# Side-chain replacements in a nanobody against a ribbon-helix-helix antitoxin

The target was the toxin-antitoxin system antitoxin component, a ribbon-helix-helix domain protein.

Target sequence: MEKKIKTGEKEVKMVSIKVTEDFLDKFDLSVRYEAGTVLEFDEERAQDVVGRGLAEYAEPELPQG

Starting nanobody, numbered sequentially along the chain: QVQLVQSGGGLVQAGGSLRLSCAASVRISSIYDMGWYRQAPGKQRELVADISRRGRIYYADSGKGRFTISRDNAKNTVYLQMNRLKPEDTAVYYCHAYKPGPDADFAWGQGTQVTVSS

This is the structural model for those sequences.
Amino acid sequence: MEKKIKTGEKEVKMVSIKVTEDFLDKFDLSVRYEAGTVLEFDEERAQDVVGRGLAEYAEPELPQG
Amino acid sequence: QVQLVQSGGGLVQAGGSLRLSCAASVRISSIYDMGWYRQAPGKQRELVADISRRGRIYYADSGKGRFTISRDNAKNTVYLQMNRLKPEDTAVYYCHAYKPGPDADFAWGQGTQVTVSS
């Protein structure tokens, strides 16, 4: 999975989303996301799940203690 | 219970085209996300394209620019138009229907062989 990068390893922008409807990961159908969960997806994945009505954008997920 | 019946497929030379069809036993518009997956020998099943219950479309990189997914709501049928086929596209293609939610409802079609010869 993607880790937060402090040394500039990658330029993958991660976006926080909050799942609003349970759904299976279409790229790995063994993985299930439950409503209420906050996840970090890349921009393309986030746009996809939000556009499908499965999630909404959330506050950026930064250092969560 | 959703039942999916696939048709199309077969043997085609590289550069050719095929159209896969997947007919559902119930209404799919606004209810089911529909998708096409494929599985080549010795590989895991992978997503090729999907169309959400609201009509949003996604293409995996493997077929982007060559494959087109579409839906005919009156016929409860989803299509995959495959153009400029390559030997690497050889696989069994599966139609998938999925209804999100805590009681997820899903079904697979029976699979159809696509063989692309060089």

All structures and binding effects described here were computed, and none was measured.

## 1. R54L/I57V/G101A/D103E

Binder G101, in CDR3, formed backbone hydrogen bonds with target D22 and R32. Binder R54, in CDR2, grazed target G51, R52 and G53, while binder I57 and D103 made no lasting contact. The candidate was predicted to be damaging, so the starting design remained the incumbent. No reliable binding pose emerged, possibly because the close backbone approach at position 101 needed glycine's small size.

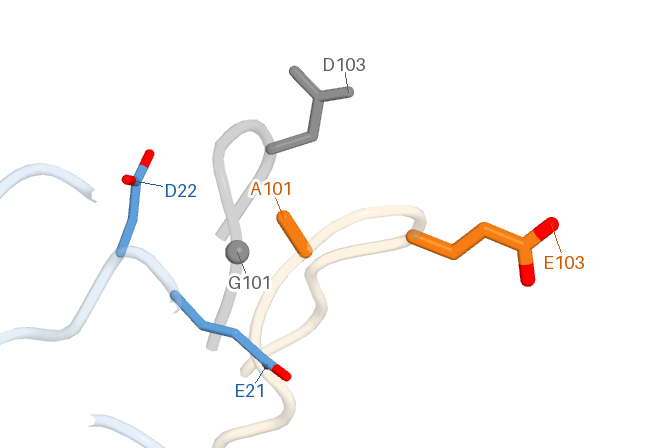
G101A/D103E near target E21 and D22, with old side chains gray, new ones orange and target residues blue. In every panel, a dashed line is a polar contact in that particular model; the text follows the consensus of the predictions, so the two can differ.

## 2. D50H/R56N/Y58L/P100F

In CDR2, binder D50 formed salt bridges with target K26 and R52, binder R56 paired with target D48, and binder Y58 lay against target K26 and F27. In CDR3, P100 rested on target L54. Replacing all four was predicted to be severely damaging. The complex was poorly defined, and the loss of complementary charges was a plausible cause.

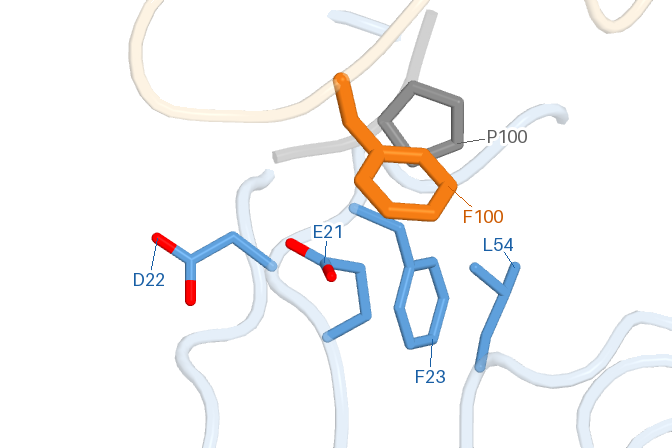
P100F overlaid on the incumbent's pose, near target F23 and L54.

## 3. R54I/G101D/A104E

These replacements altered the binder's hydrogen-bonding G101 and two peripheral residues, R54 and A104, the latter brushing target R32. The predicted effect was damaging. No dependable pose was found, but the added carboxylates may have been repelled by target E21 and D22.

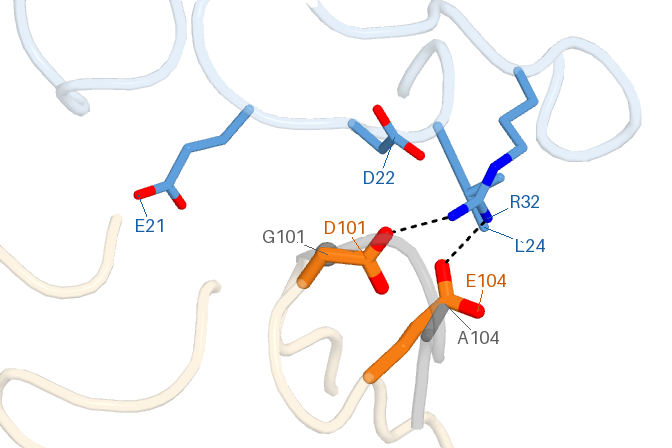
G101D/A104E with target E21, D22, L24 and R32.

## 4. D50I/G101T/D103G

Branched side chains replaced binder D50, the partner of target K26 and R52, and binder G101, the partner of target D22. Noncontacting binder D103 became glycine. This combination was predicted to be highly damaging and gave no clear pose. Isoleucine cannot balance positive charge, which probably contributed.

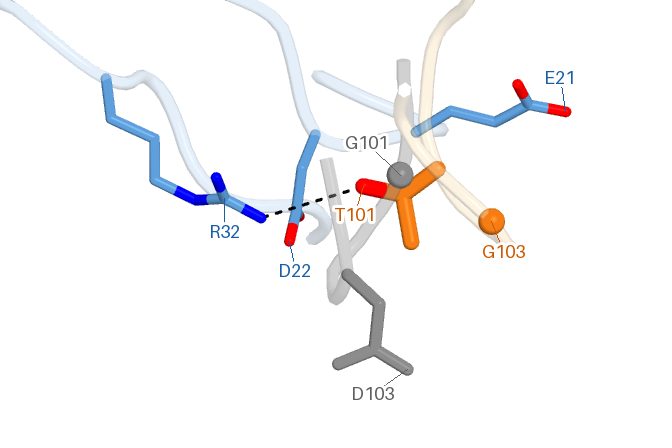
G101T/D103G beside target E21, D22 and R32.

## 5. D50G/P100L/D103A

The binder gave up the salt-bridging D50, the proline against target L54 and the unengaged D103. Severe damage was predicted, and the binding mode was uncertain even with G101 intact. Either the missing carboxylate or the loss of proline's restraint on CDR3 could have been responsible.

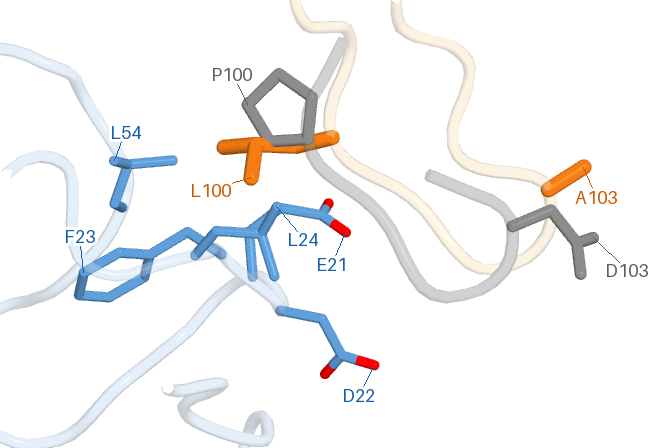
P100L/D103A superimposed on the incumbent's pose, near target F23, L24 and L54.

## 6. D50N/S52T/G101S

Modest chemical changes were made at binder D50 and G101, and at binder S52, which lay against target R52. Together they were predicted to be strongly damaging, with no credible pose. Asparagine keeps aspartate's shape without its charge, suggesting that charge mattered, although the other replacements could also explain the result.

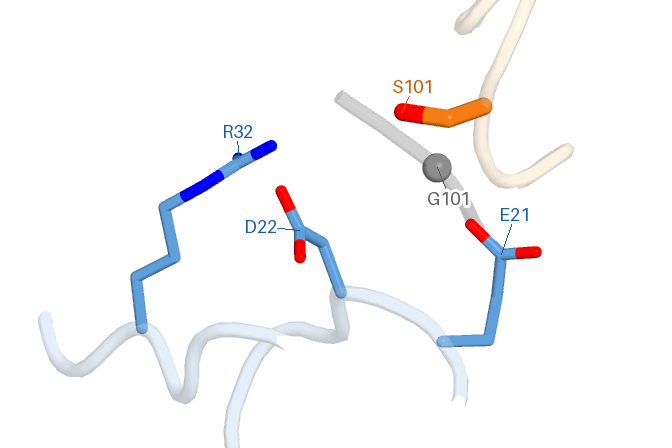
G101S on the incumbent's pose, with target E21, D22 and R32.

## 7. D33G/R53Y/R54I/P102G

Binder D33, in CDR1, formed a salt bridge with target R52. Binder R53 and R54 skimmed the same region, and binder P102 lightly touched target E21, D22 and R32. The set was predicted to be severely damaging. The nanobody could not be placed reliably, so lost charges could not be distinguished from added loop flexibility as the cause.

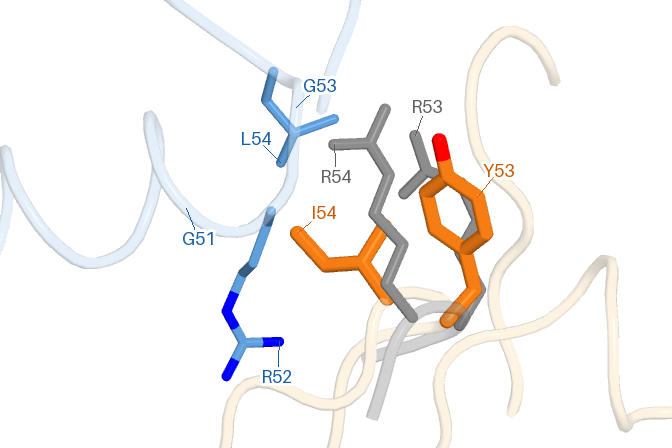
R53Y/R54I overlaid on the incumbent's pose, beside target G51 to L54.

## 8. D50Q/R53I/R56N/Y58Q

All four replacements fell in CDR2, removing the binder's peripheral R53, the charges of D50 and R56, and the ring against target K26 and F27. The computed outcome was highly damaging. No settled pose resulted, consistent with neutral amides being poor substitutes for ion pairs and aromatic packing.

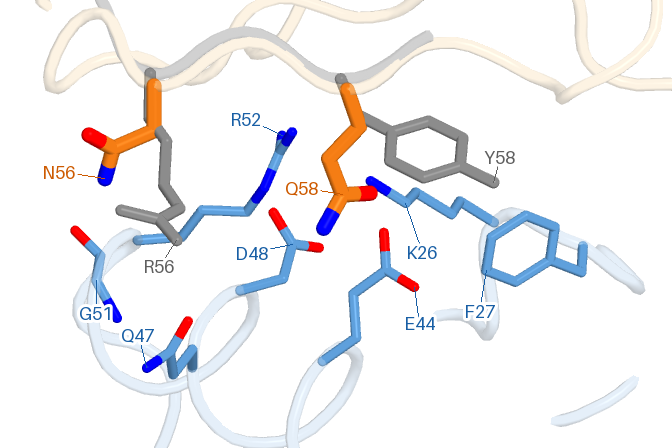
R56N/Y58Q on the incumbent's pose, with target K26, F27, Q47 and D48.

## 9. D33Y/Y98L/G101L/A104V

Binder Y98, in CDR3, covered target F23 and L24 and hydrogen-bonded to the L24 backbone. It was replaced along with the binder's salt-bridging D33, hydrogen-bonding G101 and marginal A104. The candidate was predicted to be severely damaging and lacked a trustworthy pose. Leucine may have been unable to reproduce the ring's flat surface at 98, and too bulky at 101.

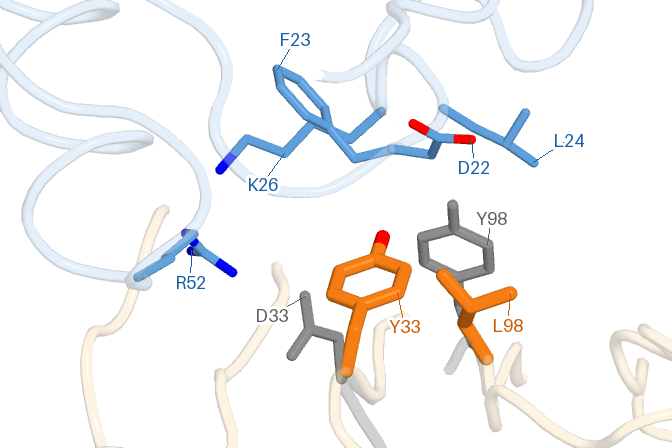
D33Y/Y98L superimposed on the incumbent's pose, near target F23, L24 and R52.

## 10. D33Q/S52Q/G101H

Binder D33 and S52 both met target R52, while binder G101 bonded to target D22 and R32. Enlarging all three was predicted to be strongly damaging, and the starting design remained the incumbent. Crowding was a reasonable explanation, though no reliable structure supported it.

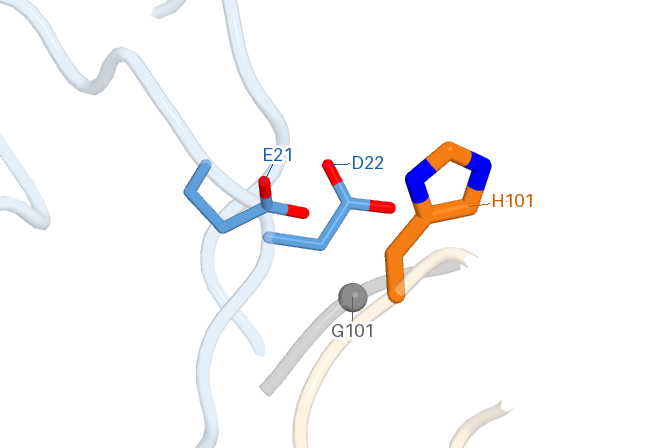
G101H on the incumbent's pose, beside target E21 and D22.

## 11. Y98F/P102R/D103N/A104M

These CDR3 replacements removed the hydroxyl of binder Y98, which lay on target F23 and L24, and changed three residues with little or no target contact. The candidate was predicted to be advantageous and became the incumbent, carrying all four forward.

Binder M104 now packed against target D22, F23 and L24. Binder F98 kept the ring contacts but lost the hydrogen bond, R102 only grazed target D22, and N103 remained unengaged. Elsewhere, binder R53 gained a hydrogen bond to the backbone of target R52, while binder D50 lost its salt bridge to that residue. Methionine's longer nonpolar reach was the likeliest benefit, although it was not tested alone.

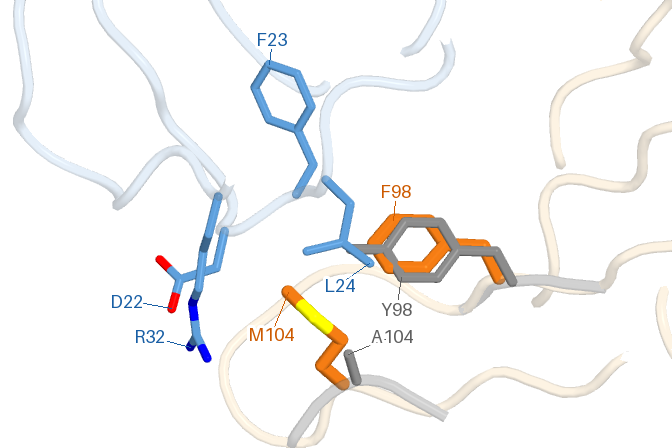
Y98F/A104M with target D22, F23, L24 and R32.

## 12. D33Y/R54Y/F98L

In the new incumbent, binder D33 paired with target R52, binder R54 brushed the same region, and binder F98 covered target F23 and L24. Replacing them was predicted to be highly damaging, with no defined pose. Candidate 9 had also combined Y33 with L98, casting suspicion on that pair without separating its members.

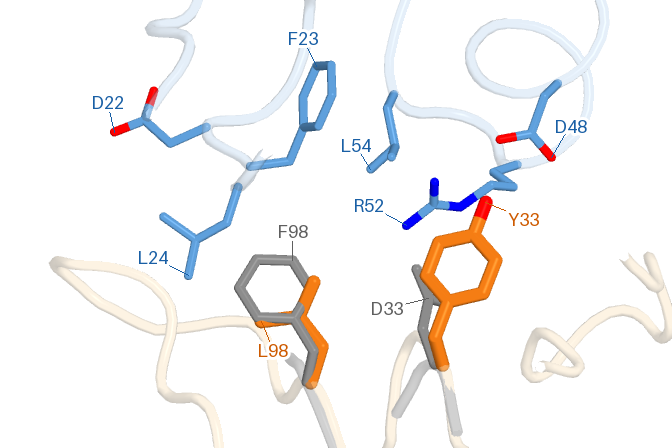
D33Y/F98L overlaid on the incumbent's pose, near target F23, L24 and R52.

## 13. D33T/R53G/Y58F/F98Y

Binder D33 and R53 held the side chain and backbone of target R52, respectively. Alongside their replacement, the binder ring on target K26 and F27 lost its hydroxyl, and the ring on target F23 and L24 regained one. The result was predicted to be severely damaging, and the pose was unresolved. Since both rings survived, the changes at 33 and 53 seemed the likelier causes.

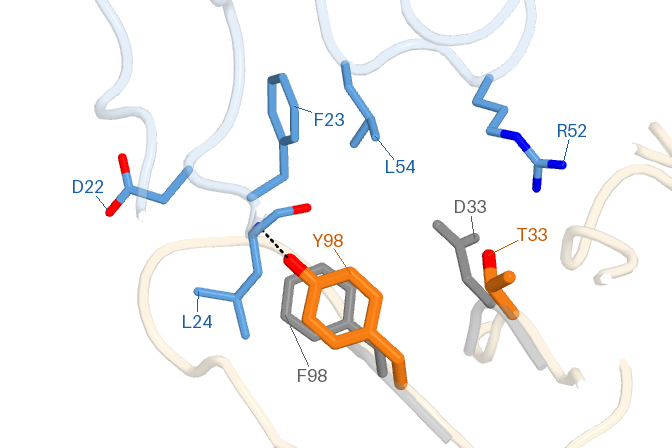
D33T/F98Y with target F23, L24 and R52.

## 14. R53I/R54N/Y58F/F106G

Binder R53 bonded to the backbone of target R52, with binder R54 loosely alongside. Binder Y58 rested on target K26 and F27, whereas F106, in CDR3, had no persistent contact. This candidate was predicted to be damaging, and the incumbent stood.

Binder I53 lost contact, but N54 bonded to the backbone of target G51, F58 preserved the packing, and binder D50 recovered its salt bridge with target R52. These contacts did not readily explain the decline.

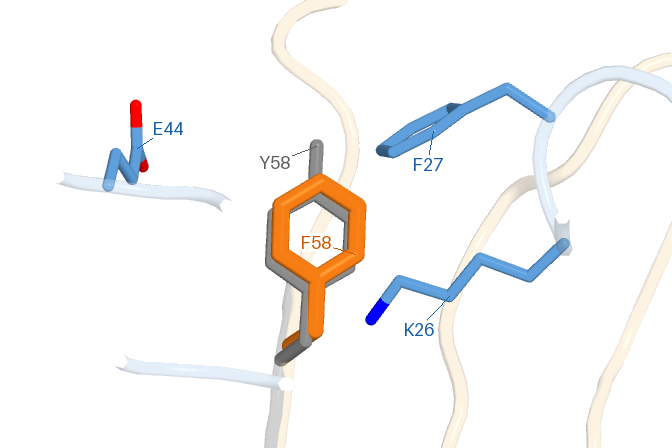
Y58F beside target K26, F27 and E44.

## 15. S52R/R53K/Y58F/G101R

Binder S52 and R53 both touched target R52, binder Y58 met target K26 and F27, and binder G101 bonded to target D22. Their replacement was predicted to be strongly damaging, leaving no convincing pose. Arginine probably crowded sites suited to small residues, and at binder position 52 it may also have repelled the target's arginine.

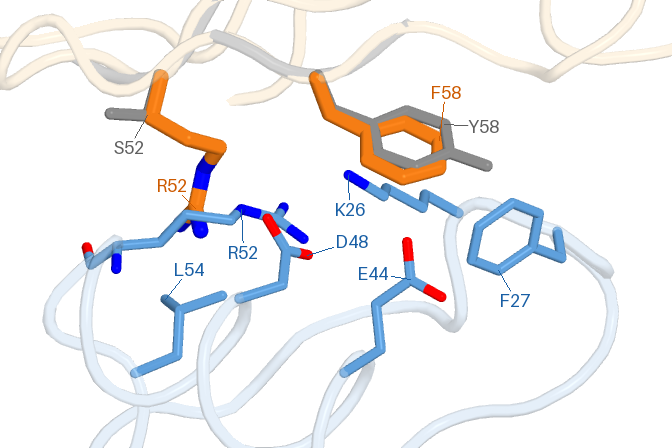
S52R/Y58F on the incumbent's pose, with target K26, F27, D48 and R52.

## 16. R54Y/Y58M/G101N

Besides the peripheral R54, the binder lost the ring against target K26 and F27 and the glycine beside target D22. The predicted effect was highly damaging. As with every earlier replacement of G101, no reliable pose emerged, suggesting a need for glycine, though the missing ring may have contributed.

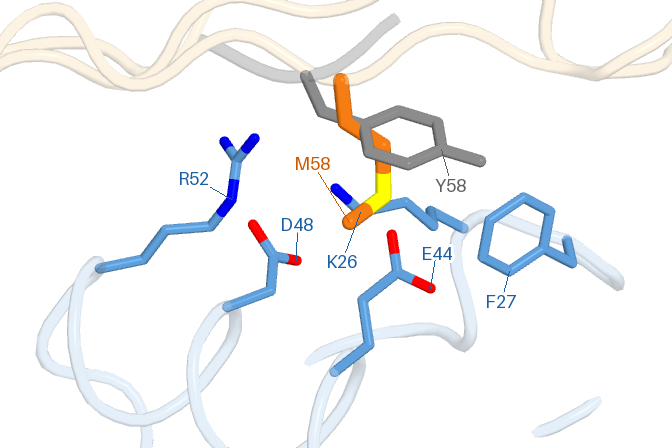
Y58M near target K26, F27 and E44.

## 17. R53I/R54F/M104A

Nonpolar residues replaced both binder arginines beside target R52, and binder M104, which covered target D22 to L24, reverted to alanine. Severe damage was predicted, with an uncertain binding mode. Losing both the methionine packing and the R53 hydrogen bond may have mattered, but this was an incomplete explanation because the starting design had neither.

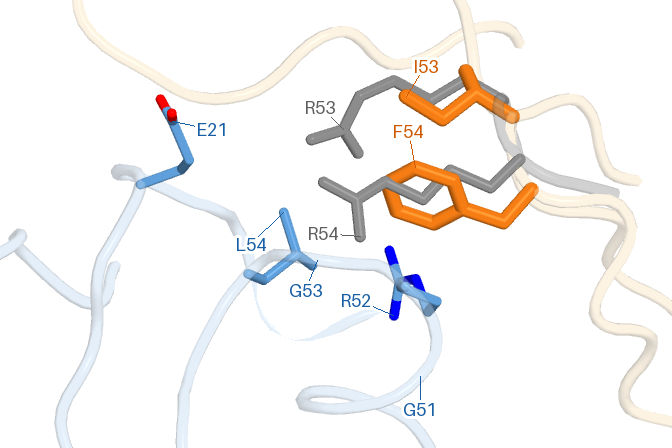
R53I/R54F superimposed on the incumbent's pose, beside target G51 to L54.

## 18. R54Y/F98Y/F106A

Binder R54 skimmed target G51 to G53, binder F98 lay on target F23 and L24, and binder F106 made no lasting contact. The candidate was predicted to be strongly advantageous and became the incumbent.

Binder Y98 regained its hydrogen bond to the backbone of target L24, while Y54 only brushed target R52 and A106 stayed unengaged. Binder D50 recovered its salt bridge with target R52, and binder R102 gained a backbone hydrogen bond with target R32. However, target R52 lost its bonds to binder D33 and R53 and lay near the like-charged binder R56. The restored hydroxyl plausibly helped by satisfying a polar backbone group, but it had not rescued candidate 13, so the gain could be credited only to the combination.

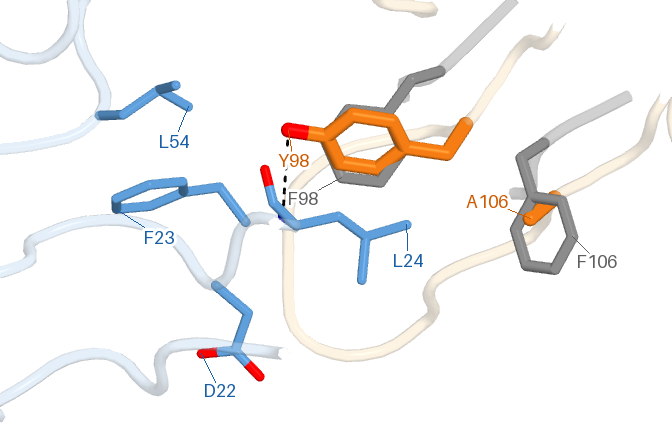
F98Y/F106A with target D22, F23, L24 and L54.

## The final design and what the predictions favored

Candidate 18 was the best overall, with far better predicted binding than the starting design. It carried R54Y/P102R/D103N/A104M/F106A, position 98 having returned to tyrosine.

Final sequence: QVQLVQSGGGLVQAGGSLRLSCAASVRISSIYDMGWYRQAPGKQRELVADISRYGRIYYADSGKGRFTISRDNAKNTVYLQMNRLKPEDTAVYYCHAYKPGRNMDAAWGQGTQVTVSS

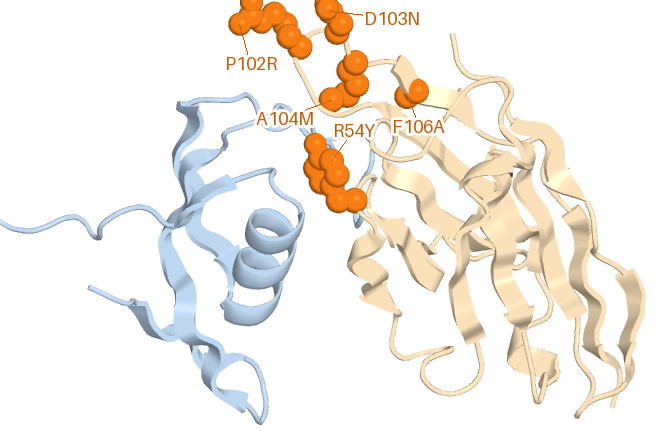
The final complex, with the target pale blue, the binder pale orange and side chains that differ from the start as orange spheres.

The predictions favored a binder that covered the target loop from D22 to L29 with aromatic and nonpolar side chains. This meant a ring at 58, tyrosine at 98 and a long nonpolar residue such as methionine at 104. Binder framework residues Y37, L47, H96 and W108 completed that surface but were never varied.

At the charged patch of target K26, D48 and R52, the favored binder had aspartate at 50, a small serine at 52 and arginine at 56. In CDR3, it kept proline at 100 against target L54 and glycine at 101 for backbone pairing with target D22. Binder positions 54, 102, 103 and 106 tolerated change in some combinations.

The predictions argued most consistently against neutralizing binder D50 or adding a side chain at G101. Every candidate that replaced binder D33 or R53 also fared worse, although neither kept its bond in the final complex. Because replacements always came in groups, each of these preferences remained an inference.